Q: The target is a monooxygenase from Chelatococcus reniformis: MRKGQPMPVLLIVSYVPSEAQEAIAAADRRASAERINALDGFRWKFWVREAAAGTRGGVYLFDSLEAARAWGEPTRERLSAAGGREVTIRYLDFDEALSAVNHAPF

The starting binder is an antibody Fv: VH: QVQLVQSGAEVKKPGSSVKVSCKSSGGSFDAGVFSWVRQAPGQGLDWMGGIIVSTDKTAYAQKFQGRVTISADIFSNTAYMELNSLTSEDTAVYFCARVTKSNGYWHMDVWGQGTTVTVSS VL: QSALTQPPAVSGTPGQRVTISCSGSDSNIERATINWYQQFPGTAPKLLIYSNNKRPSVVPDRFSGSKSGTSASLAISGLQSEDEAEYYCAASYRNSIVFVFGGGTQLTVL

This is the structural model for those sequences.
């Protein structure tokens, strides 16, 4: 039941980018996306932005909360240190049975 | 688009070693993951090992553990496979491949042309 | 690492649908995804199917993959003479860059 069955976790990251963060070249963003593949427990990521709010971010799926936190907590500091503002990090459980009815990728 | 070009054919004596190179162009090498696969004449594909370049983490098939070393050089965008203590059973074509992840699982999406290594007494 | 078993040979005639099976020697294939590779003589392998049933855009849709329990299958519909090649399944496990190949299947188009 609980032991040996970690629940997959969505990691939601949002921030208002600095000028330096906004200026990151497309090739460097692609290289970052490729590196993220190597994270332990990582399954996929949507790279997102909200134009009205002026934010960038990501919606990640990880195998477990432990895996999600191992990336998410250092990411909070890294984004802030690069000048990002209003950095938010959320870790969400989701209902696998209901999500499967809608064929969500997990 | 990623392309992989391997070093040329080699003829080796038993007991020696061989180091095969795999130069990557296109894409970002330092973010890459690479596998090495061999194929003896008339035989199937045999996974040897791989490397995650960004972390320098390697994995090896048990059959080759202790004899194979896989490495990467970010300055030349080249992955390497070195196989020691060669015997005639190591005569094969050696392939490198770039590996990518889909939903938590890996696959080999781009392959090098292969390097023939002949081990003869 | 578990062994993957493929028939050593299959054959068909142009226009037919053929299948190539891939089964594990233990229950670990259930936790894997299965990839399929095509190899012509003297050339490098080429990815046909990844994640059990997904195709790269360059692969024709007459190639399809499926997986059920401890068995996976590659199907080729509308068989063509250029499909004559060696076909390998490979298992990939979550959080591991380790691969396990099947023994290969020679497809002959009669």
């Amino acid at each position: 039941m609980r032991k040996g069955q970690p629940m997959p976790v969505l990691l939601i990251v949002s921030y208002v980018p600095s000028e330096a963060q906004e200026a990151i070249a497309a090739a460097d963003r692609r290289a970052s996306a490729e590196r993220i593949n190597a994270l332990d427990g990582f399954r996929w990521k949507f790279w997102v932005r909200e134009a009205a709010a002026g934010t960038r971010g990501g919606v990640y799926l990880f195998d477990s909360l432990e895996a999600a936190r191992a990336w998410g907590e250092p990411t909070r500091e890294r984004l802030s240190a690069a000048g990002g503002r209003e950095v938010t990090i959320r870790y969400l459980d989701f209902d696998e049975a209901l999500s499967a009815v809608n064929h969500a990728p997990f | 688009q990623v392309q992989l070009v391997q070093s040329g054919a080699e003829v080796k004596k038993p007991g020696s070693s061989v180091k095969v190179s795999c130069k990557s162009s296109g894409g970002s090498f330092d973010a890459g993951v690479f596998s090495w696969v061999r194929q003896a004449p008339g035989q199937g594909l045999d996974w040897m090992g791989g490397i995650i370049v960004s972390t320098d983490k390697t994995a090896y098939a048990q059959k080759f553990q202790g004899r194979v070393t896989i490495s990467a050089d970010i300055f030349s965008n080249t992955a390497y496979m070195e196989l020691n203590s060669l015997t005639s059973e190591d005569t094969a074509v050696y392939f490198c491949a770039r590996v990518t992840k889909s939903n938590g699982y890996w696959h080999m999406d781009v392959w090098g042309q292969g390097t023939t290594v002949t081990v003869s007494s | 690492q578990s062994a993957l078993t493929q028939p050593p040979a299959v054959s068909g005639t142009p226009g037919q649908r053929v299948t190539i099976s891939c089964s594990g020697s233990d229950s670990n294939i259930e936790r894997a995804t299965i990839n399929w590779y095509q190899q012509f003589p003297g050339t490098a392998p080429k990815l046909l199917i990844y994640s059990n049933n997904k195709r790269p855009s360059v692969v024709p849709d007459r190639f399809s993959g499926s997986k059920s329990g401890t068995s996976a299958s590659l199907a080729i519909s509308g068989l063509q003479s250029e499909d004559e090649a060696e076909y390998y399944c490979a298992a990939s496990y979550r959080n591991s860059i380790v691969f396990v190949f099947g023994g290969g299947t020679q497809l002959t188009v009669l």

How does it sit?

A: All structures here are model-generated, and their binding effects are computed rather than measured. Binder residues are marked HC (heavy chain) or LC (light chain), numbered sequentially along each chain.

On a target helix, HC D30 and HC R98 form salt bridges with R35 and E34 respectively, while HC S28, HC A31 and HC W106 add packing. HC K101, HC N103 and HC G104 hydrogen-bond to the target backbone between N37 and R43. LC R94 and LC N95 meet target D63. This design is our first reference.

Q: HC N103 in CDR-H3 pairs backbones with target R43. LC R94 in CDR-L3 salt-bridges target D63 but lies against the like-charged R43. How would you classify HC N103T with LC R94F?

A: Strongly affinity-reducing, as predicted. No reliable pose emerges. Losing the salt bridge or putting branched threonine beside a backbone bond could hurt, but the swaps cannot be separated.

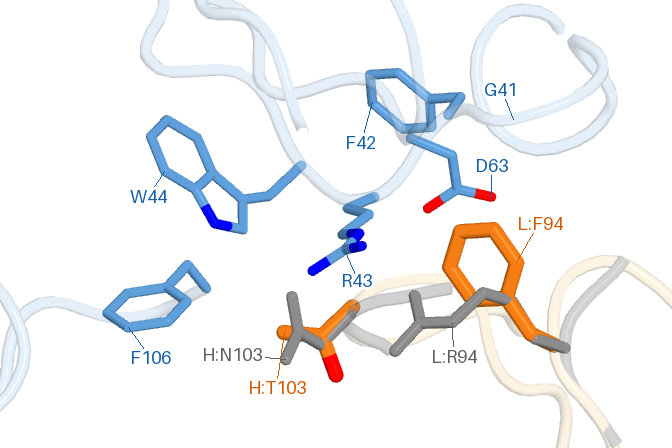
HC N103T and LC R94F overlaid on the reference pose near target R43 and D63, with old side chains gray, new ones orange and target residues blue. Throughout, dashed lines are the polar contacts of just the one model drawn; some don't hold up in repeat predictions, and the text doesn't count them.

Q: HC S54 in CDR-H2 grazes target R35 and A38. Is HC S54R likely to make the binder stickier?

A: No, it is predicted to be less sticky, and its placement is uncertain. A long, positive side chain may be unwelcome beside target R35.

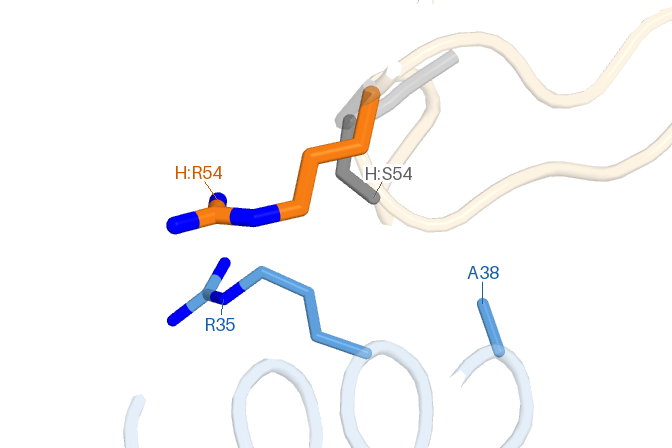
HC S54R beside target R35 and A38.

Q: HC K101 in CDR-H3 hydrogen-bonds to the backbone of target N37, L39 and F42. How would you characterise HC K101G?

A: Severely impaired predicted binding, with no convincing pose. Lysine's ammonium group can donate hydrogen bonds to backbone carbonyls, so glycine probably removes an anchor while also loosening the loop.

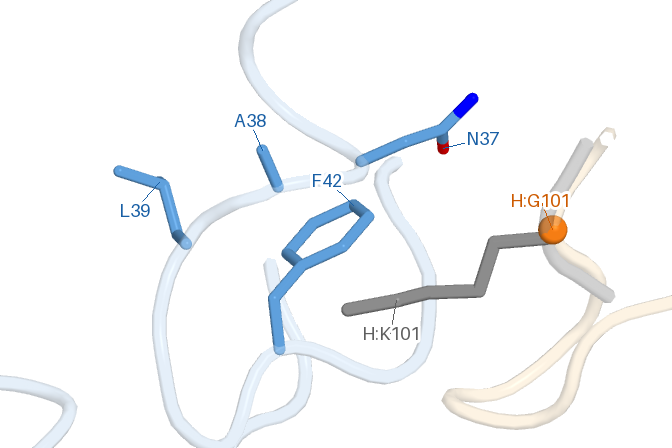
HC K101G overlaid on the reference pose near target N37, L39 and F42.

Q: Its neighbour HC T100 only brushes target N37. How does HC T100S classify?

A: As affinity-reducing in the prediction. Serine keeps no consistent target contact. So faint an original contact explains little, though threonine's methyl group may help shape the loop.

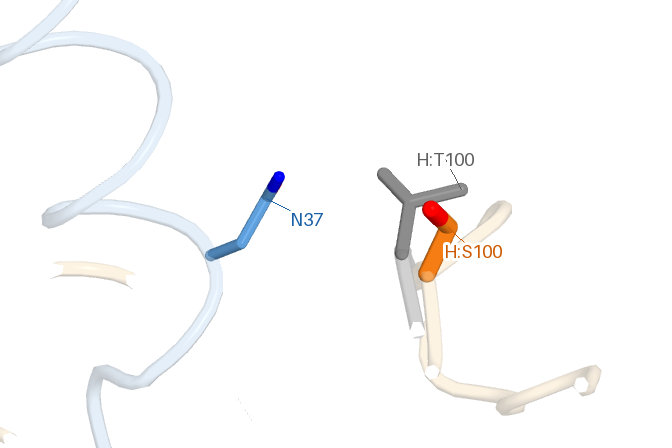
HC T100S beside target N37.

Q: Back to HC N103, on the backbone of target R43, and LC R94, against target R43 and D63. Is HC N103M with LC R94N likely to be stickier?

A: Yes, it is predicted to be stickier, and becomes the reference. HC M103 keeps the backbone bond and nestles against target W44, P105 and F106. LC N94 hydrogen-bonds to target D63, while LC N95 trades its bond to target G41 for packing. Added nonpolar contact, relief of charge repulsion, or both could be responsible.

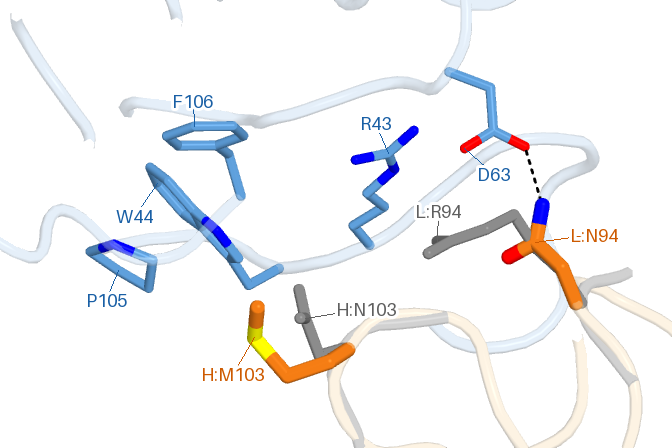
HC N103M and LC R94N among target R43, W44, D63, P105 and F106.

Q: What is the binding outcome of HC T100H, replacing the threonine that skims target N37?

A: Modelled binding is greatly impaired, and the variant cannot be placed reliably. The ring may be too bulky. Since the smaller serine also loses ground, threonine's particular shape seems to suit this position.

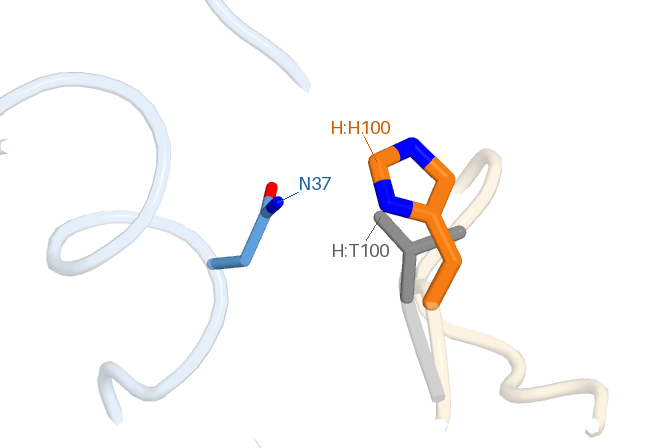
HC T100H beside target N37.

Q: LC R31 in CDR-L1 has no lasting contact with the target. How would you classify LC R31D?

A: Affinity-enhancing, by prediction, so the swap joins the reference. LC D31 only grazes target K3, but neighbouring LC E30 gains a salt bridge to that lysine. Reversing the charge probably makes the whole loop more attractive to it, which shows how a residue can matter with little direct contact.

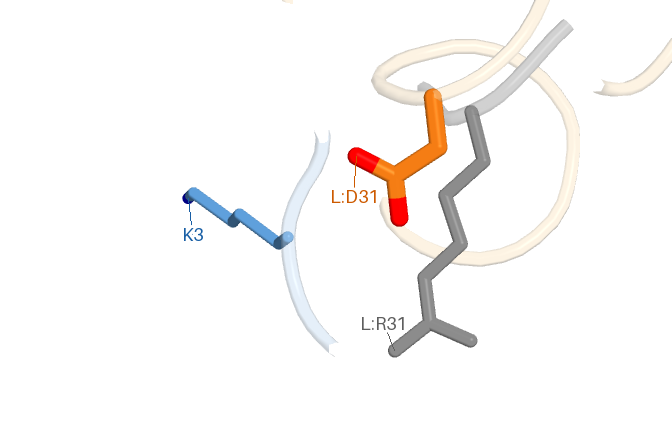
LC R31D near target K3.

Q: HC G104 pairs backbones with target R43. LC N95 rests on target G41 and hydrogen-bonds to F42 and D63. Is HC G104N with LC N95G likely to be stickier?

A: No, it is expected to be far less sticky, with no dependable pose. One swap adds a side chain where space may be tight, and the other removes a hydrogen-bonding amide. Either could do the damage.

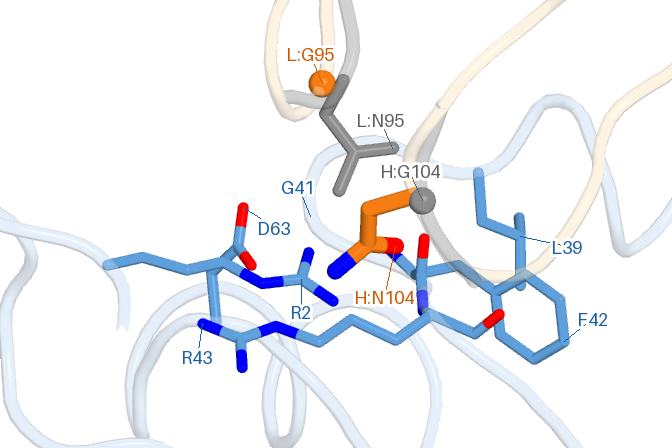
HC G104N and LC N95G overlaid on the reference pose near target G41, F42, R43 and D63.

Q: HC K101 holds the backbone of target N37, L39 and F42, and HC Y105 leans on target R2. Characterise HC K101W with HC Y105K.

A: Predicted binding is badly impaired, and the interface is unresolved. Tryptophan probably cannot reproduce lysine's bonds, in keeping with the glycine result. The new lysine may also repel target R2.

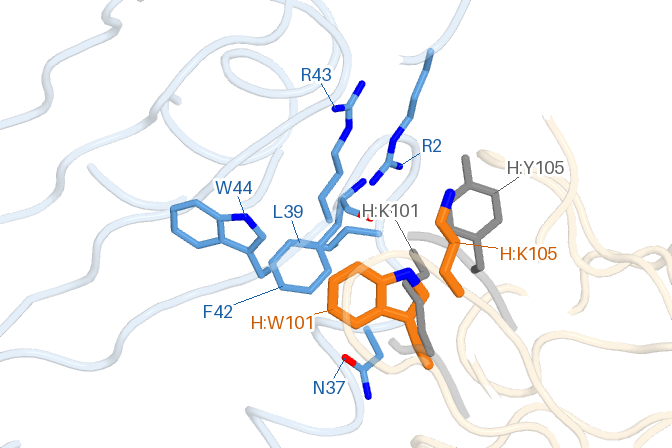
HC K101W and HC Y105K overlaid on the reference pose near target R2, N37, L39 and F42.

Q: HC S54 lightly touches target R35 and A38, as LC D31 does target K3. Where does HC S54I with LC D31S fall?

A: Its predicted effect is about neutral, so the reference stays. HC I54 packs against target R35, while LC S31 has no stable contact. A gain may offset a loss, or neither swap may matter much.

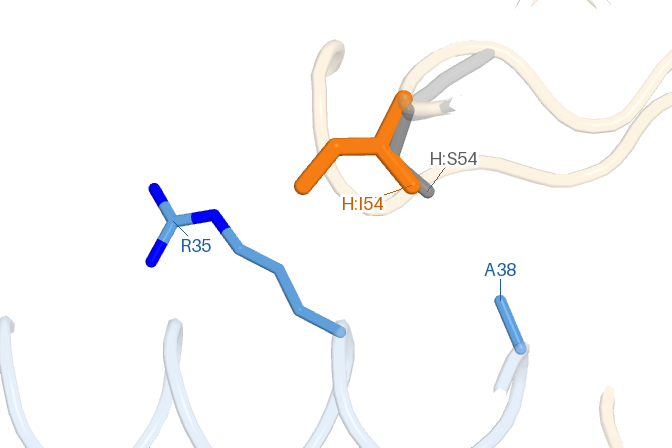
HC S54I beside target R35 and A38.

Q: Is HC G104L alone, at the glycine bonded to the backbone of target R43, likely to be stickier?

A: No, the prediction is much less sticky, with no settled pose. This isolates the position: glycine probably allows a close approach or a backbone bend that leucine cannot.

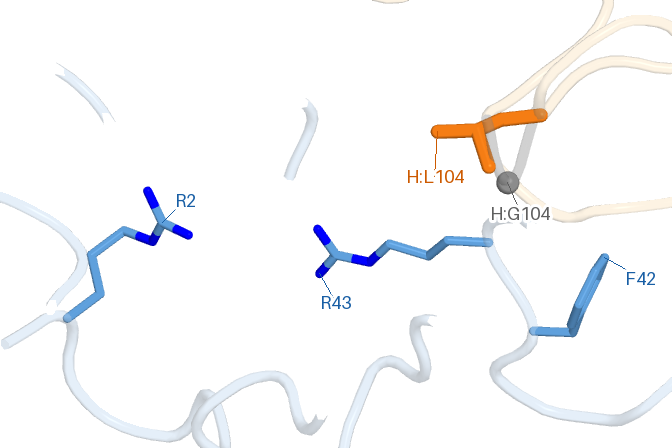
HC G104L near target R2, F42 and R43.

Q: In the current reference, HC M103 lies against target W44, P105 and F106, and its backbone bonds to target R2. LC D31 brushes target K3. How do HC M103W and LC D31W fare together?

A: Computed binding is sharply impaired, and no clear arrangement emerges. Tryptophan may be too large at HC 103, or may disturb the acidic loop facing target K3.

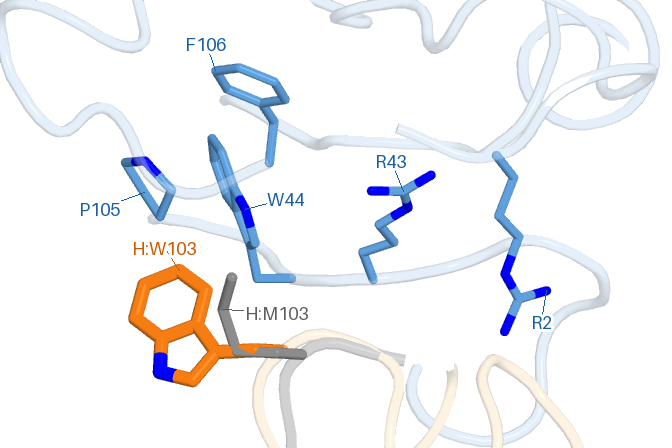
HC M103W near target R2, W44, P105 and F106.

Q: HC S54 skims target R35 and A38, and HC Y105 rests against target R2. Classify HC S54T with HC Y105R.

A: It is predicted to be strongly affinity-reducing, without a trustworthy pose. Arginine facing target R2 is the likelier culprit, since the variant with isoleucine at HC 54 is tolerated, but neither swap appears alone.

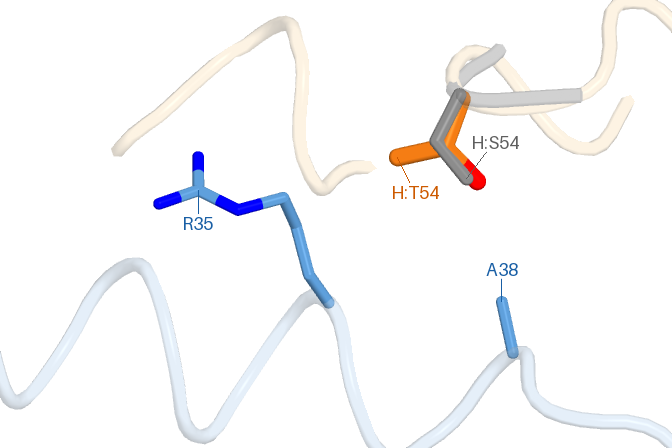
HC S54T beside target R35 and A38.

Q: Would HC G104Y, again at the backbone pairing with target R43, make the binder stickier?

A: No, far weaker sticking is predicted, and its position is undefined. Every variant replacing this glycine fares badly, whether with an amide, an aliphatic chain or a ring, suggesting that the loop cannot accommodate a side chain here.

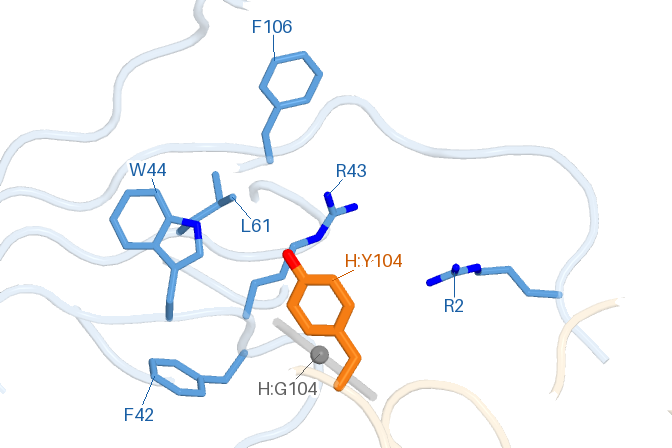
HC G104Y near target R2, F42, R43, W44, L61 and F106.

Q: HC A31 in CDR-H1 sits against target E34 and R35. What is the outcome of HC A31K?

A: Heavily impaired binding is expected, and no reliable pose is found. Lysine might seem a partner for target E34, but it probably crowds a close fit against the helix and brings positive charge near target R35.

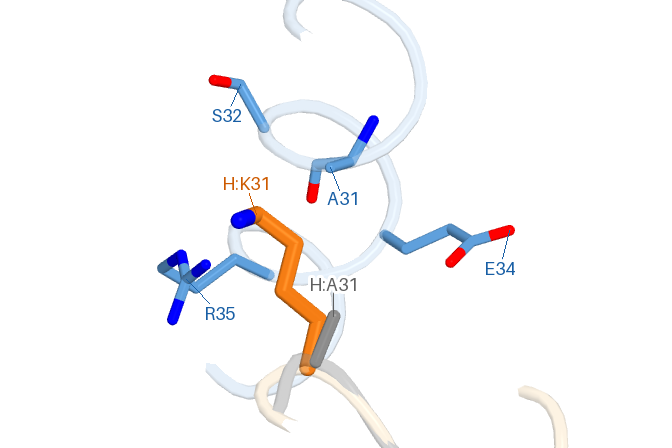
HC A31K overlaid on the reference pose near target A31, S32, E34 and R35.

Q: HC M103 contacts target R2, W44, P105 and F106, while LC N95 contacts target G41, F42 and D63. How would you classify the reversion HC M103N combined with LC N95Q?

A: Affinity-enhancing in the prediction, making this the reference. HC N103 gives up methionine's packing but keeps the backbone bond to target R2, adds a side-chain bond to it and pairs backbones with target R43. LC Q95 keeps asparagine's contacts, adding a bond to the backbone of target G41 and packing against D63. LC N94 loses a bond to target Q5.

The richer polar network plausibly outweighs the losses, although neither swap can take sole credit.

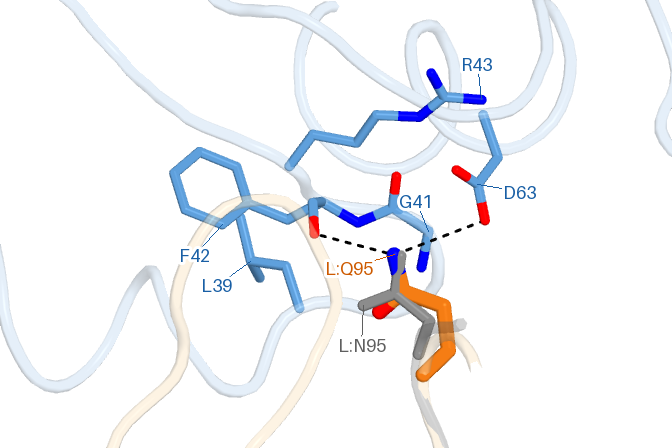
LC N95Q near target G41, F42 and D63.

Q: HC W106 in CDR-H3 covers target N37 and A38, and LC Q95 bonds to target G41, F42 and D63. Is HC W106F with LC Q95N likely to be stickier?

A: No, it is modelled as much less sticky. HC F106 merely grazes target N37, and LC N95 lacks the bond to target G41 and the packing against D63. HC S28 also leaves target A31, though LC D31 now rests on target K3. Both smaller side chains seem to fall short of their partners, with each one's share of the loss unknown.

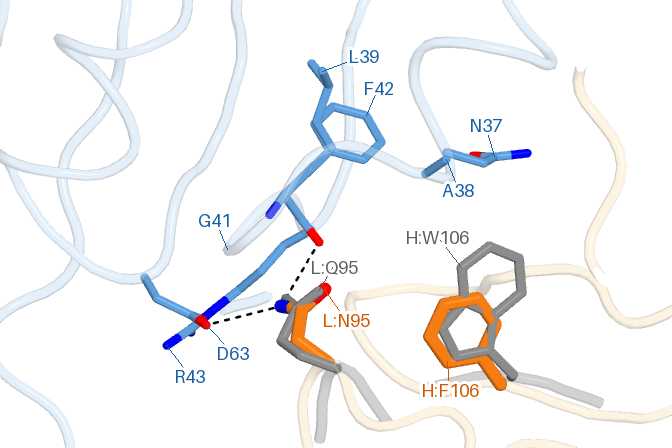
HC W106F and LC Q95N near target N37, A38, G41, F42 and D63.

Q: Which design comes out best overall?

A: The one carrying LC R31D, LC R94N and LC N95Q, with the heavy chain back at its starting sequence: VH: QVQLVQSGAEVKKPGSSVKVSCKSSGGSFDAGVFSWVRQAPGQGLDWMGGIIVSTDKTAYAQKFQGRVTISADIFSNTAYMELNSLTSEDTAVYFCARVTKSNGYWHMDVWGQGTTVTVSS VL: QSALTQPPAVSGTPGQRVTISCSGSDSNIEDATINWYQQFPGTAPKLLIYSNNKRPSVVPDRFSGSKSGTSASLAISGLQSEDEAEYYCAASYNQSIVFVFGGGTQLTVL

Its predicted binding is far better than the start's, and its interface is modelled with confidence. Whether it really binds is unknown.

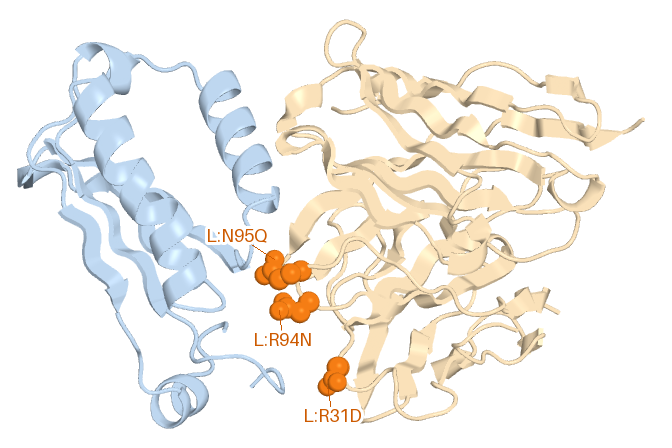
The final complex, with the target pale blue, the binder pale orange, and LC R31D, LC R94N and LC N95Q as orange spheres.

Q: What does this target want from a binder?

A: The predictions favor a CDR-H3 that grips exposed target backbone: lysine at HC 101, asparagine at HC 103 (methionine is also accommodated), and threonine at HC 100 and glycine at HC 104, apparently for loop shape. The best design keeps aromatic HC Y105 against target R2 and HC W106 against target N37 and A38. Around them, HC D30, HC K57 and HC R98 pair with target R35, D40 and E34 respectively.

On the light chain, they favor neutral amides near target D63, asparagine at LC 94 and glutamine at LC 95, and an acidic CDR-L1 facing target K3. They argue against replacing HC K101 or HC G104, and against long positive side chains at HC 31, HC 54 and LC 31. With less certainty, since those swaps come paired, they also disfavor positive charge at HC 105, tryptophan at HC 103 and a smaller ring at HC 106.